The starting design, a 68-residue minibinder, sat with its first helix lying across a helix and several strands of the target, a type I restriction enzyme HsdR N-terminal domain-containing protein from Cytophagales. All structures and binding outcomes here were predicted, not measured.

Target sequence: MSNKLTLNLPSFDYKIKQENGRPYILDVIRKKYIILEPEEWVRQHFIHYMLTSGYPKSLLKIERGHKYNTMAKRSDILAFSREGTPYLLVECKSPDVPITQKVFEQVANYNRIIKAPFLAVTNGMEHYFCKINFETNSFQMLDNLPAYC

Starting binder sequence: SKEKIFLALFSIISNQFLEQAPEEEKEEIMKNSLRSFTPKQLKLVRKYLEENKDEKYSKEYLEVLKKL

The binder's I5, F6, L9, F10, I12 and I13 covered a hydrophobic patch formed by the target's F104, Y128, C130, F139 and M141, and its F17 lay beside the target's I132. At the edges, binder K2 and E19 formed salt bridges with target D143 and R112. I29 in the binder's second helix and F37 in the following loop also reached the target.

Applied to this binder, K2D with Q16M was predicted to be detrimental to binding. K2 lost its salt bridge, and the aspartate only grazed the target's Y128. M16 still rested against the target's R112 but could not make the glutamine's hydrogen bonds to N109 and the A108 backbone. Either loss of polar pairing could have been responsible.

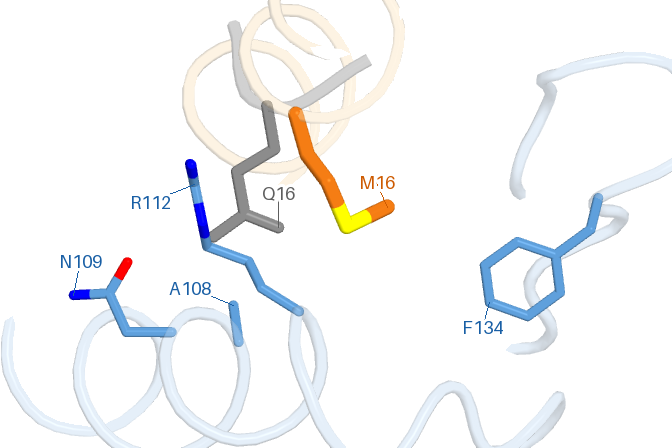
Q16M beside target A108, N109 and R112, with the old side chain gray, the new one orange and the target's residues blue. Here and below, any dashes link polar atoms that lie close in one sampled model; only those that persist from model to model count as bonds in the text.

The L9V, F17I mutant looked like a step backward in the prediction. V9 kept the target's F104, F139 and M141 but no longer reached C130. I17 stayed against N137 and S138 while giving up I132 and F134. Both side chains remained hydrophobic but covered less of the target, and their effects could not be separated.

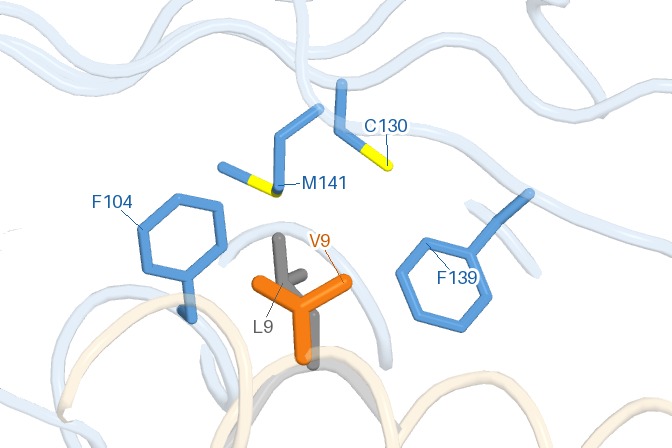
L9V among target F104, C130, F139 and M141.

The computed effect of F6M with L9E on binding was strongly negative. The mutant could not be placed reliably on the target. F6 had lain on the target's F139 and M141, and L9 in the middle of the same patch. Burying a carboxylate there would probably be costly, though losing the aromatic ring may also have mattered.

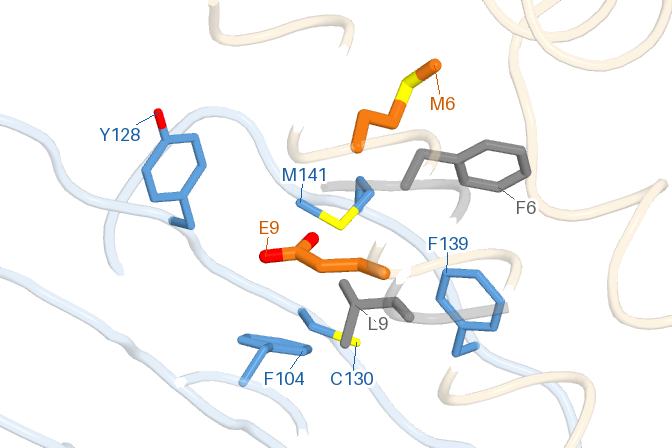
L9E and F6M with target F104, Y128, C130, F139 and M141.

Once A8D and F17Y were made, the modelled interaction was badly undermined, and no trustworthy binding mode emerged. A8 had sat against the target's Q101, and F17 against I132, F134, N137 and S138. A new charge at the first site or an added hydroxyl at the second may have been hard to accommodate.

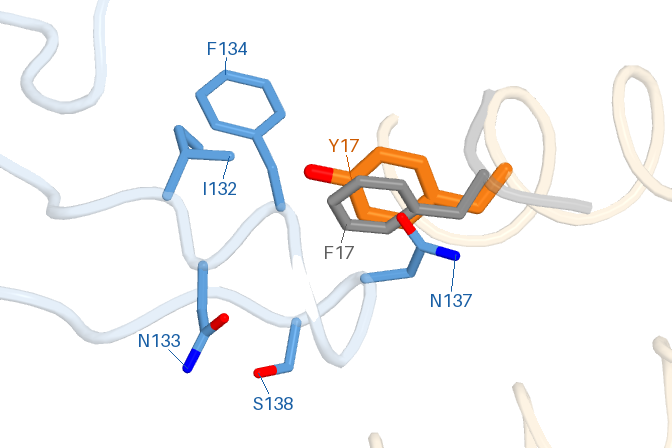
F17Y near target I132, F134, N137 and S138.

With I13T in the sequence, predicted affinity was much lower. Threonine still touched the target's F139, as isoleucine had, and binder Q16 lost its packing against target A108. These small shifts hardly explain so large a drop, but a shorter, hydroxyl-bearing side chain likely suited the nonpolar surroundings poorly.

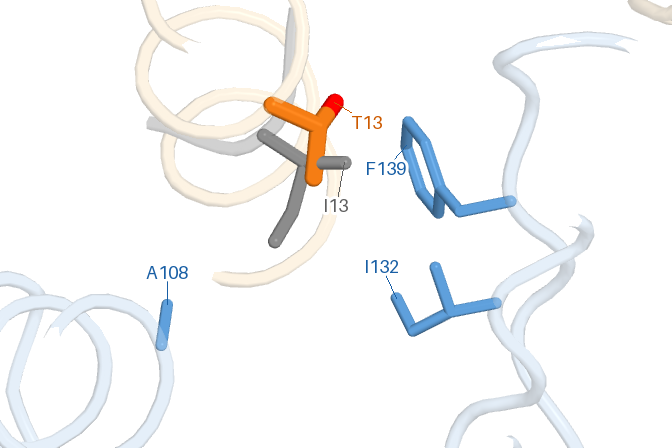
I13T with target A108, I132 and F139.

I5Q was predicted to harm binding. The glutamine stayed on the target's F104 and Y128 and gained a hydrogen bond to the backbone of I99, but lost M141. The new bond apparently did not repay the cost of putting an amide on a hydrophobic surface.

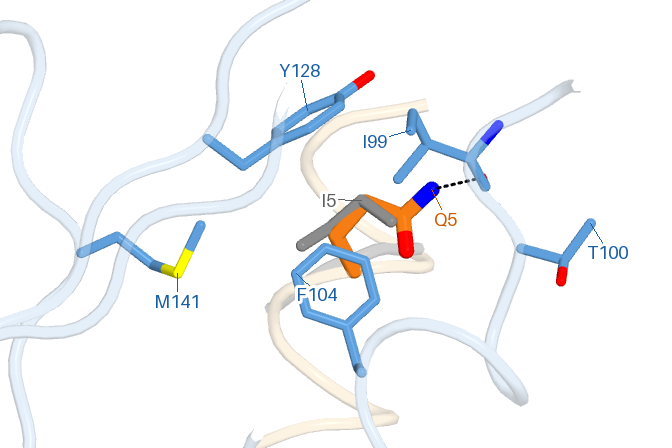
I5Q among target I99, F104, Y128 and M141.

The S11P mutant also came out of the modelling as a setback. S11 had only brushed the target's Q101, and proline made no lasting contact. Nearby, binder I12 came off target F104, and Q16 no longer packed against A108. Proline lacks the backbone NH that a helix needs, so it probably disturbed the helix carrying these residues.

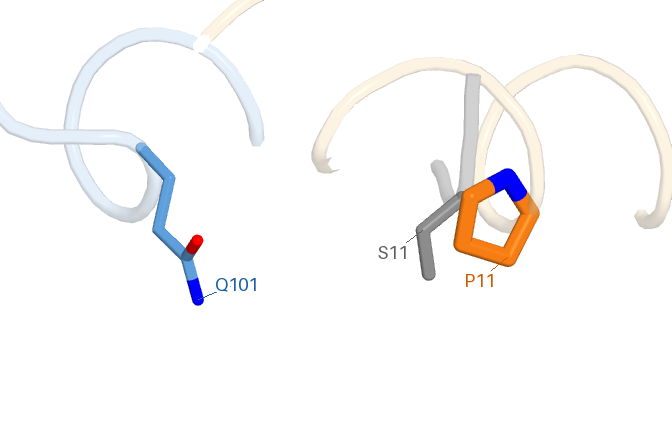
S11P near target Q101.

The predicted effect of F10Q with I13M was sharply negative, leaving no dependable pose. Both original side chains had rested on the target's F139. Swapping one for a polar residue and the other for a more flexible one may have loosened the packing around that ring, though neither mutation was tested alone.

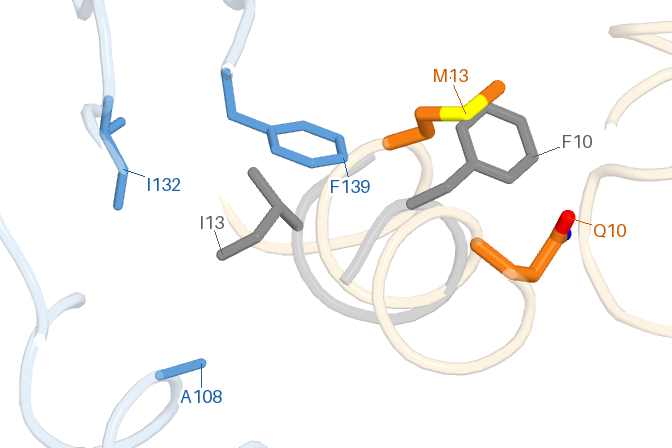
I13M and F10Q, laid onto the earlier design's pose, with target A108, I132 and F139.

Once F17D was made, the computed interaction was severely weakened, and the binder found no convincing placement. The phenylalanine had spanned the target's I132, F134, N137 and S138. This mutation stood alone, so the result suggests that a short, charged side chain could not replace a broad nonpolar ring here.

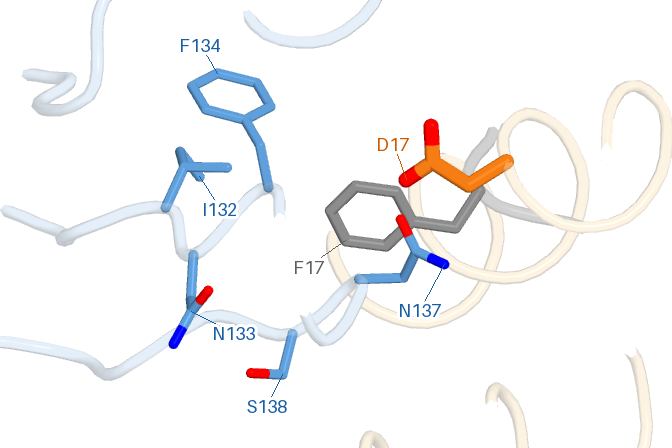
F17D near target I132, F134, N137 and S138.

With L9Y, F17N and F37E in the sequence, expected affinity was far lower, again without a reliable complex. Tyrosine may have been too bulky for the space L9 occupied between the target's F104 and F139. The other two mutations replaced the rings that had met I132 and F139 with polar groups. Any of the three could have done the damage.

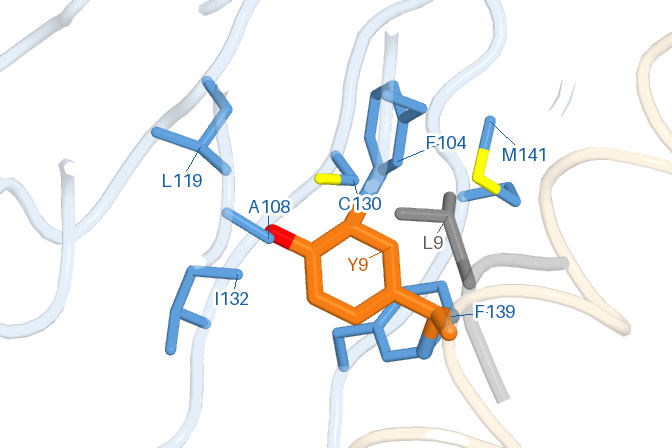
L9Y among target F104, C130, F139 and M141.

Applied to the binder, K2R with S36V was predicted to be beneficial. Arginine kept the salt bridge to the target's D143, and added packing on M141 and a hydrogen bond to the L142 backbone, as its long, many-donor side chain allows. S36 had only skimmed S138 and F139, whereas valine settled against S138 and Q140. Binder L9 lost contact with M141. Either mutation could have supplied the gain, and both were carried forward in the best design so far.

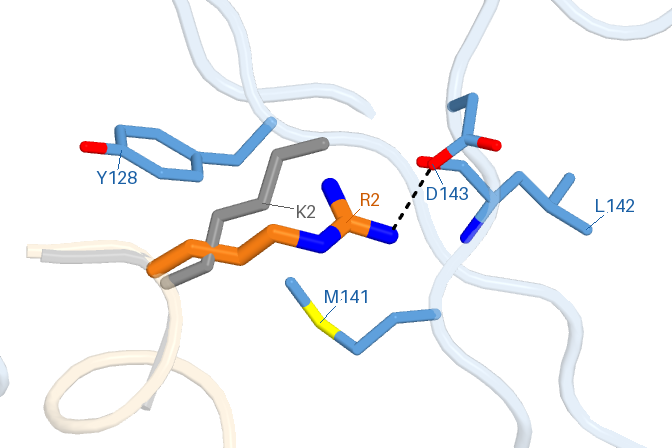
K2R with target Y128, M141, L142 and D143.

Against that design, the V36L mutant looked like a step backward in predicted binding. Leucine kept the target's Q140 but lost S138. The longer side chain seemed to fit this stretch of strand less well than compact valine, and valine stayed.

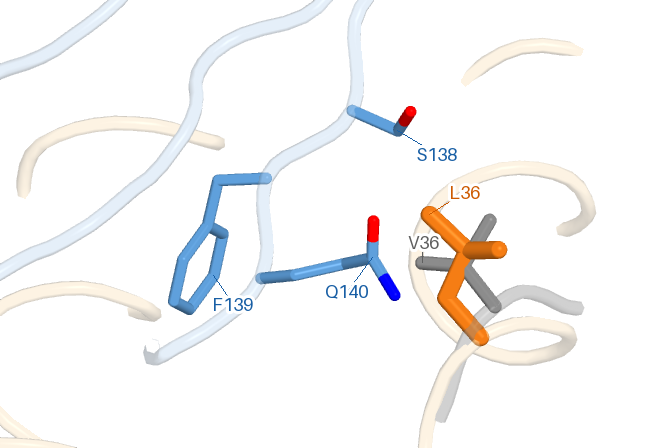
V36L beside target S138, F139 and Q140.

The modelled effect of K4E, L9A and S33Q together was positive. Position 4 made no sustained target contact before or after. A9 kept the target's F104 and F139 but lost C130, while binder I13 now reached F104. Q33 retained the serine's contact with S138 and added a hydrogen bond to the N137 backbone. Elsewhere, R2 left M141, I12 left F104, and Q16 lost its bond to the A108 backbone.

No single mutation could be credited, but position 9 evidently did not need leucine's bulk in this setting, which hints that F17I contributed to the earlier loss with L9V. All three mutations joined the best design so far.

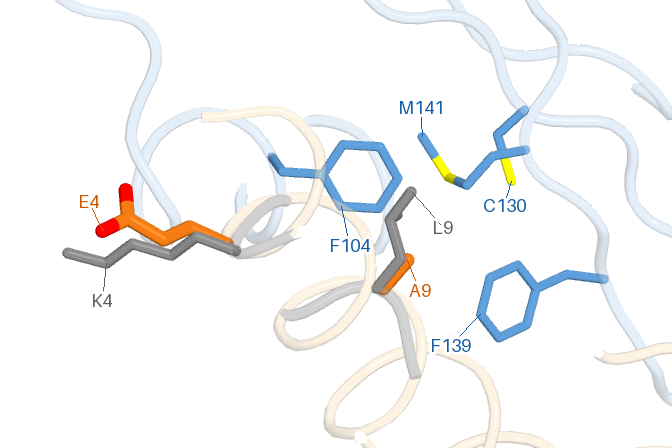
L9A and K4E, with target F104, C130, F139 and M141.

Once Q33T and F37W were made, the predicted interaction was greatly undermined. T33 kept the hydrogen bond to the target's N137 backbone but lost S138. W37 packed against F139, as phenylalanine had, and added a hydrogen bond to its backbone. Binder Q16 even regained its bond to A108, and V36 touched S138. The contacts did not account for the drop.

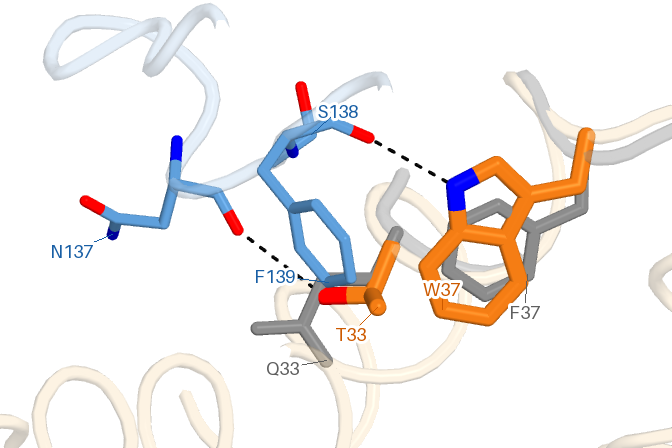
Q33T and F37W beside target N137, S138 and F139.

With I13L in the sequence, computed affinity was higher. Leucine met the same target residues as isoleucine, F104 and F139. Around it, binder Q33 gained packing and a backbone hydrogen bond with F139, and R2 moved onto Y128. In exchange, R2 lost its bond to L142, I5 left F104 and F17 left F134. Leucine is equally hydrophobic but branches farther from the backbone and favors helices more, which may have improved the fit. It was kept in the best design so far.

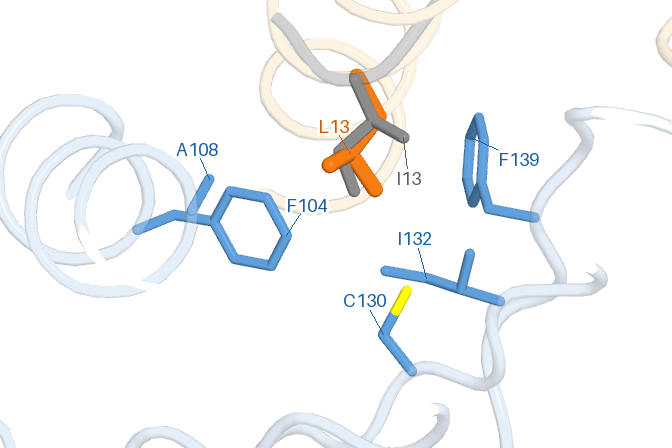
I13L among target F104, C130, I132 and F139.

V36A with Y61M was predicted to be neutral for binding. V36 had packed against the target's Q140, whereas alanine only grazed F139 and Q140. Position 61, in the binder's fourth helix, had no stable target contact in either form, and R2 recovered its bond to the L142 backbone. Valine's packing therefore seemed dispensable in this background. Neither mutation was kept.

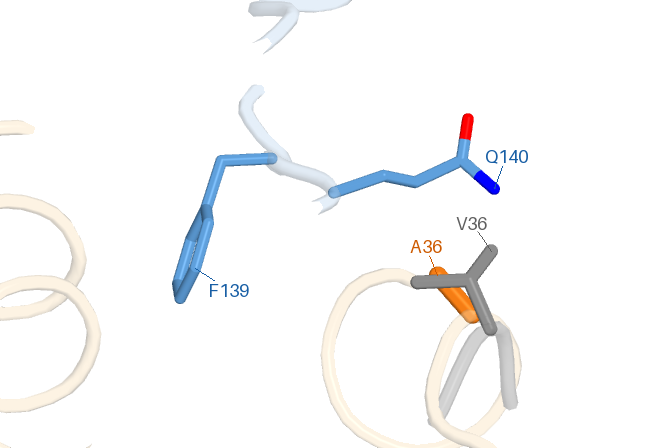
V36A beside target F139 and Q140.

The best design overall was the I13L mutant, which carried K2R, K4E, L9A, I13L, S33Q and S36V. Its predicted binding was far better than that of the start, and its interface was modelled with confidence.

Final binder sequence: SREEIFLAAFSILSNQFLEQAPEEEKEEIMKNQLRVFTPKQLKLVRKYLEENKDEKYSKEYLEVLKKL

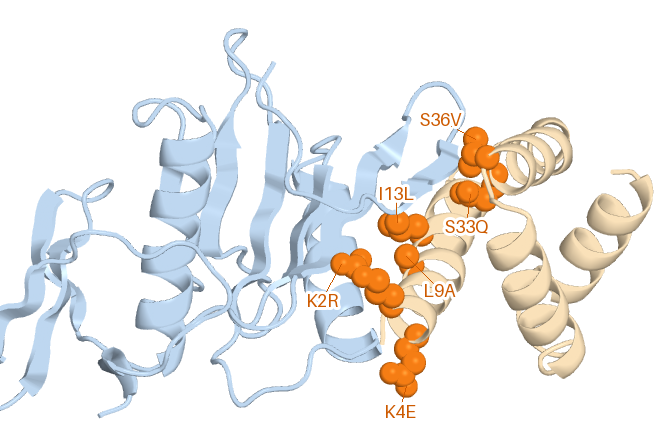
The final complex, with the target pale blue, the binder pale orange and the side chains that differ from the start as orange spheres.

The predictions favored a binder that covered the target's F139 and F104 with nonpolar side chains from an unbroken helix. Binder F6, A9, F10, L13 and F37 surrounded F139, with I5 on Y128 and F17 on I132. The clearest preferences, from single mutations, were leucine over isoleucine and especially threonine at 13, isoleucine over glutamine at 5, and phenylalanine over aspartate at 17. Every mutant that replaced F6, F10, F17 or F37 fared worse, though mostly in combinations, while position 9 could be as small as alanine.

At the rim, the favored design had arginine at 2, glutamine at 16 bonding to the target's N109, glutamine at 33 bonding to its strand backbone, and a small side chain at 36, where valine or alanine served and leucine did less well. The predictions argued against charged or polar groups on the hydrophobic patch, against proline in the binding helix, and against assuming that an extra hydrogen bond makes a better design.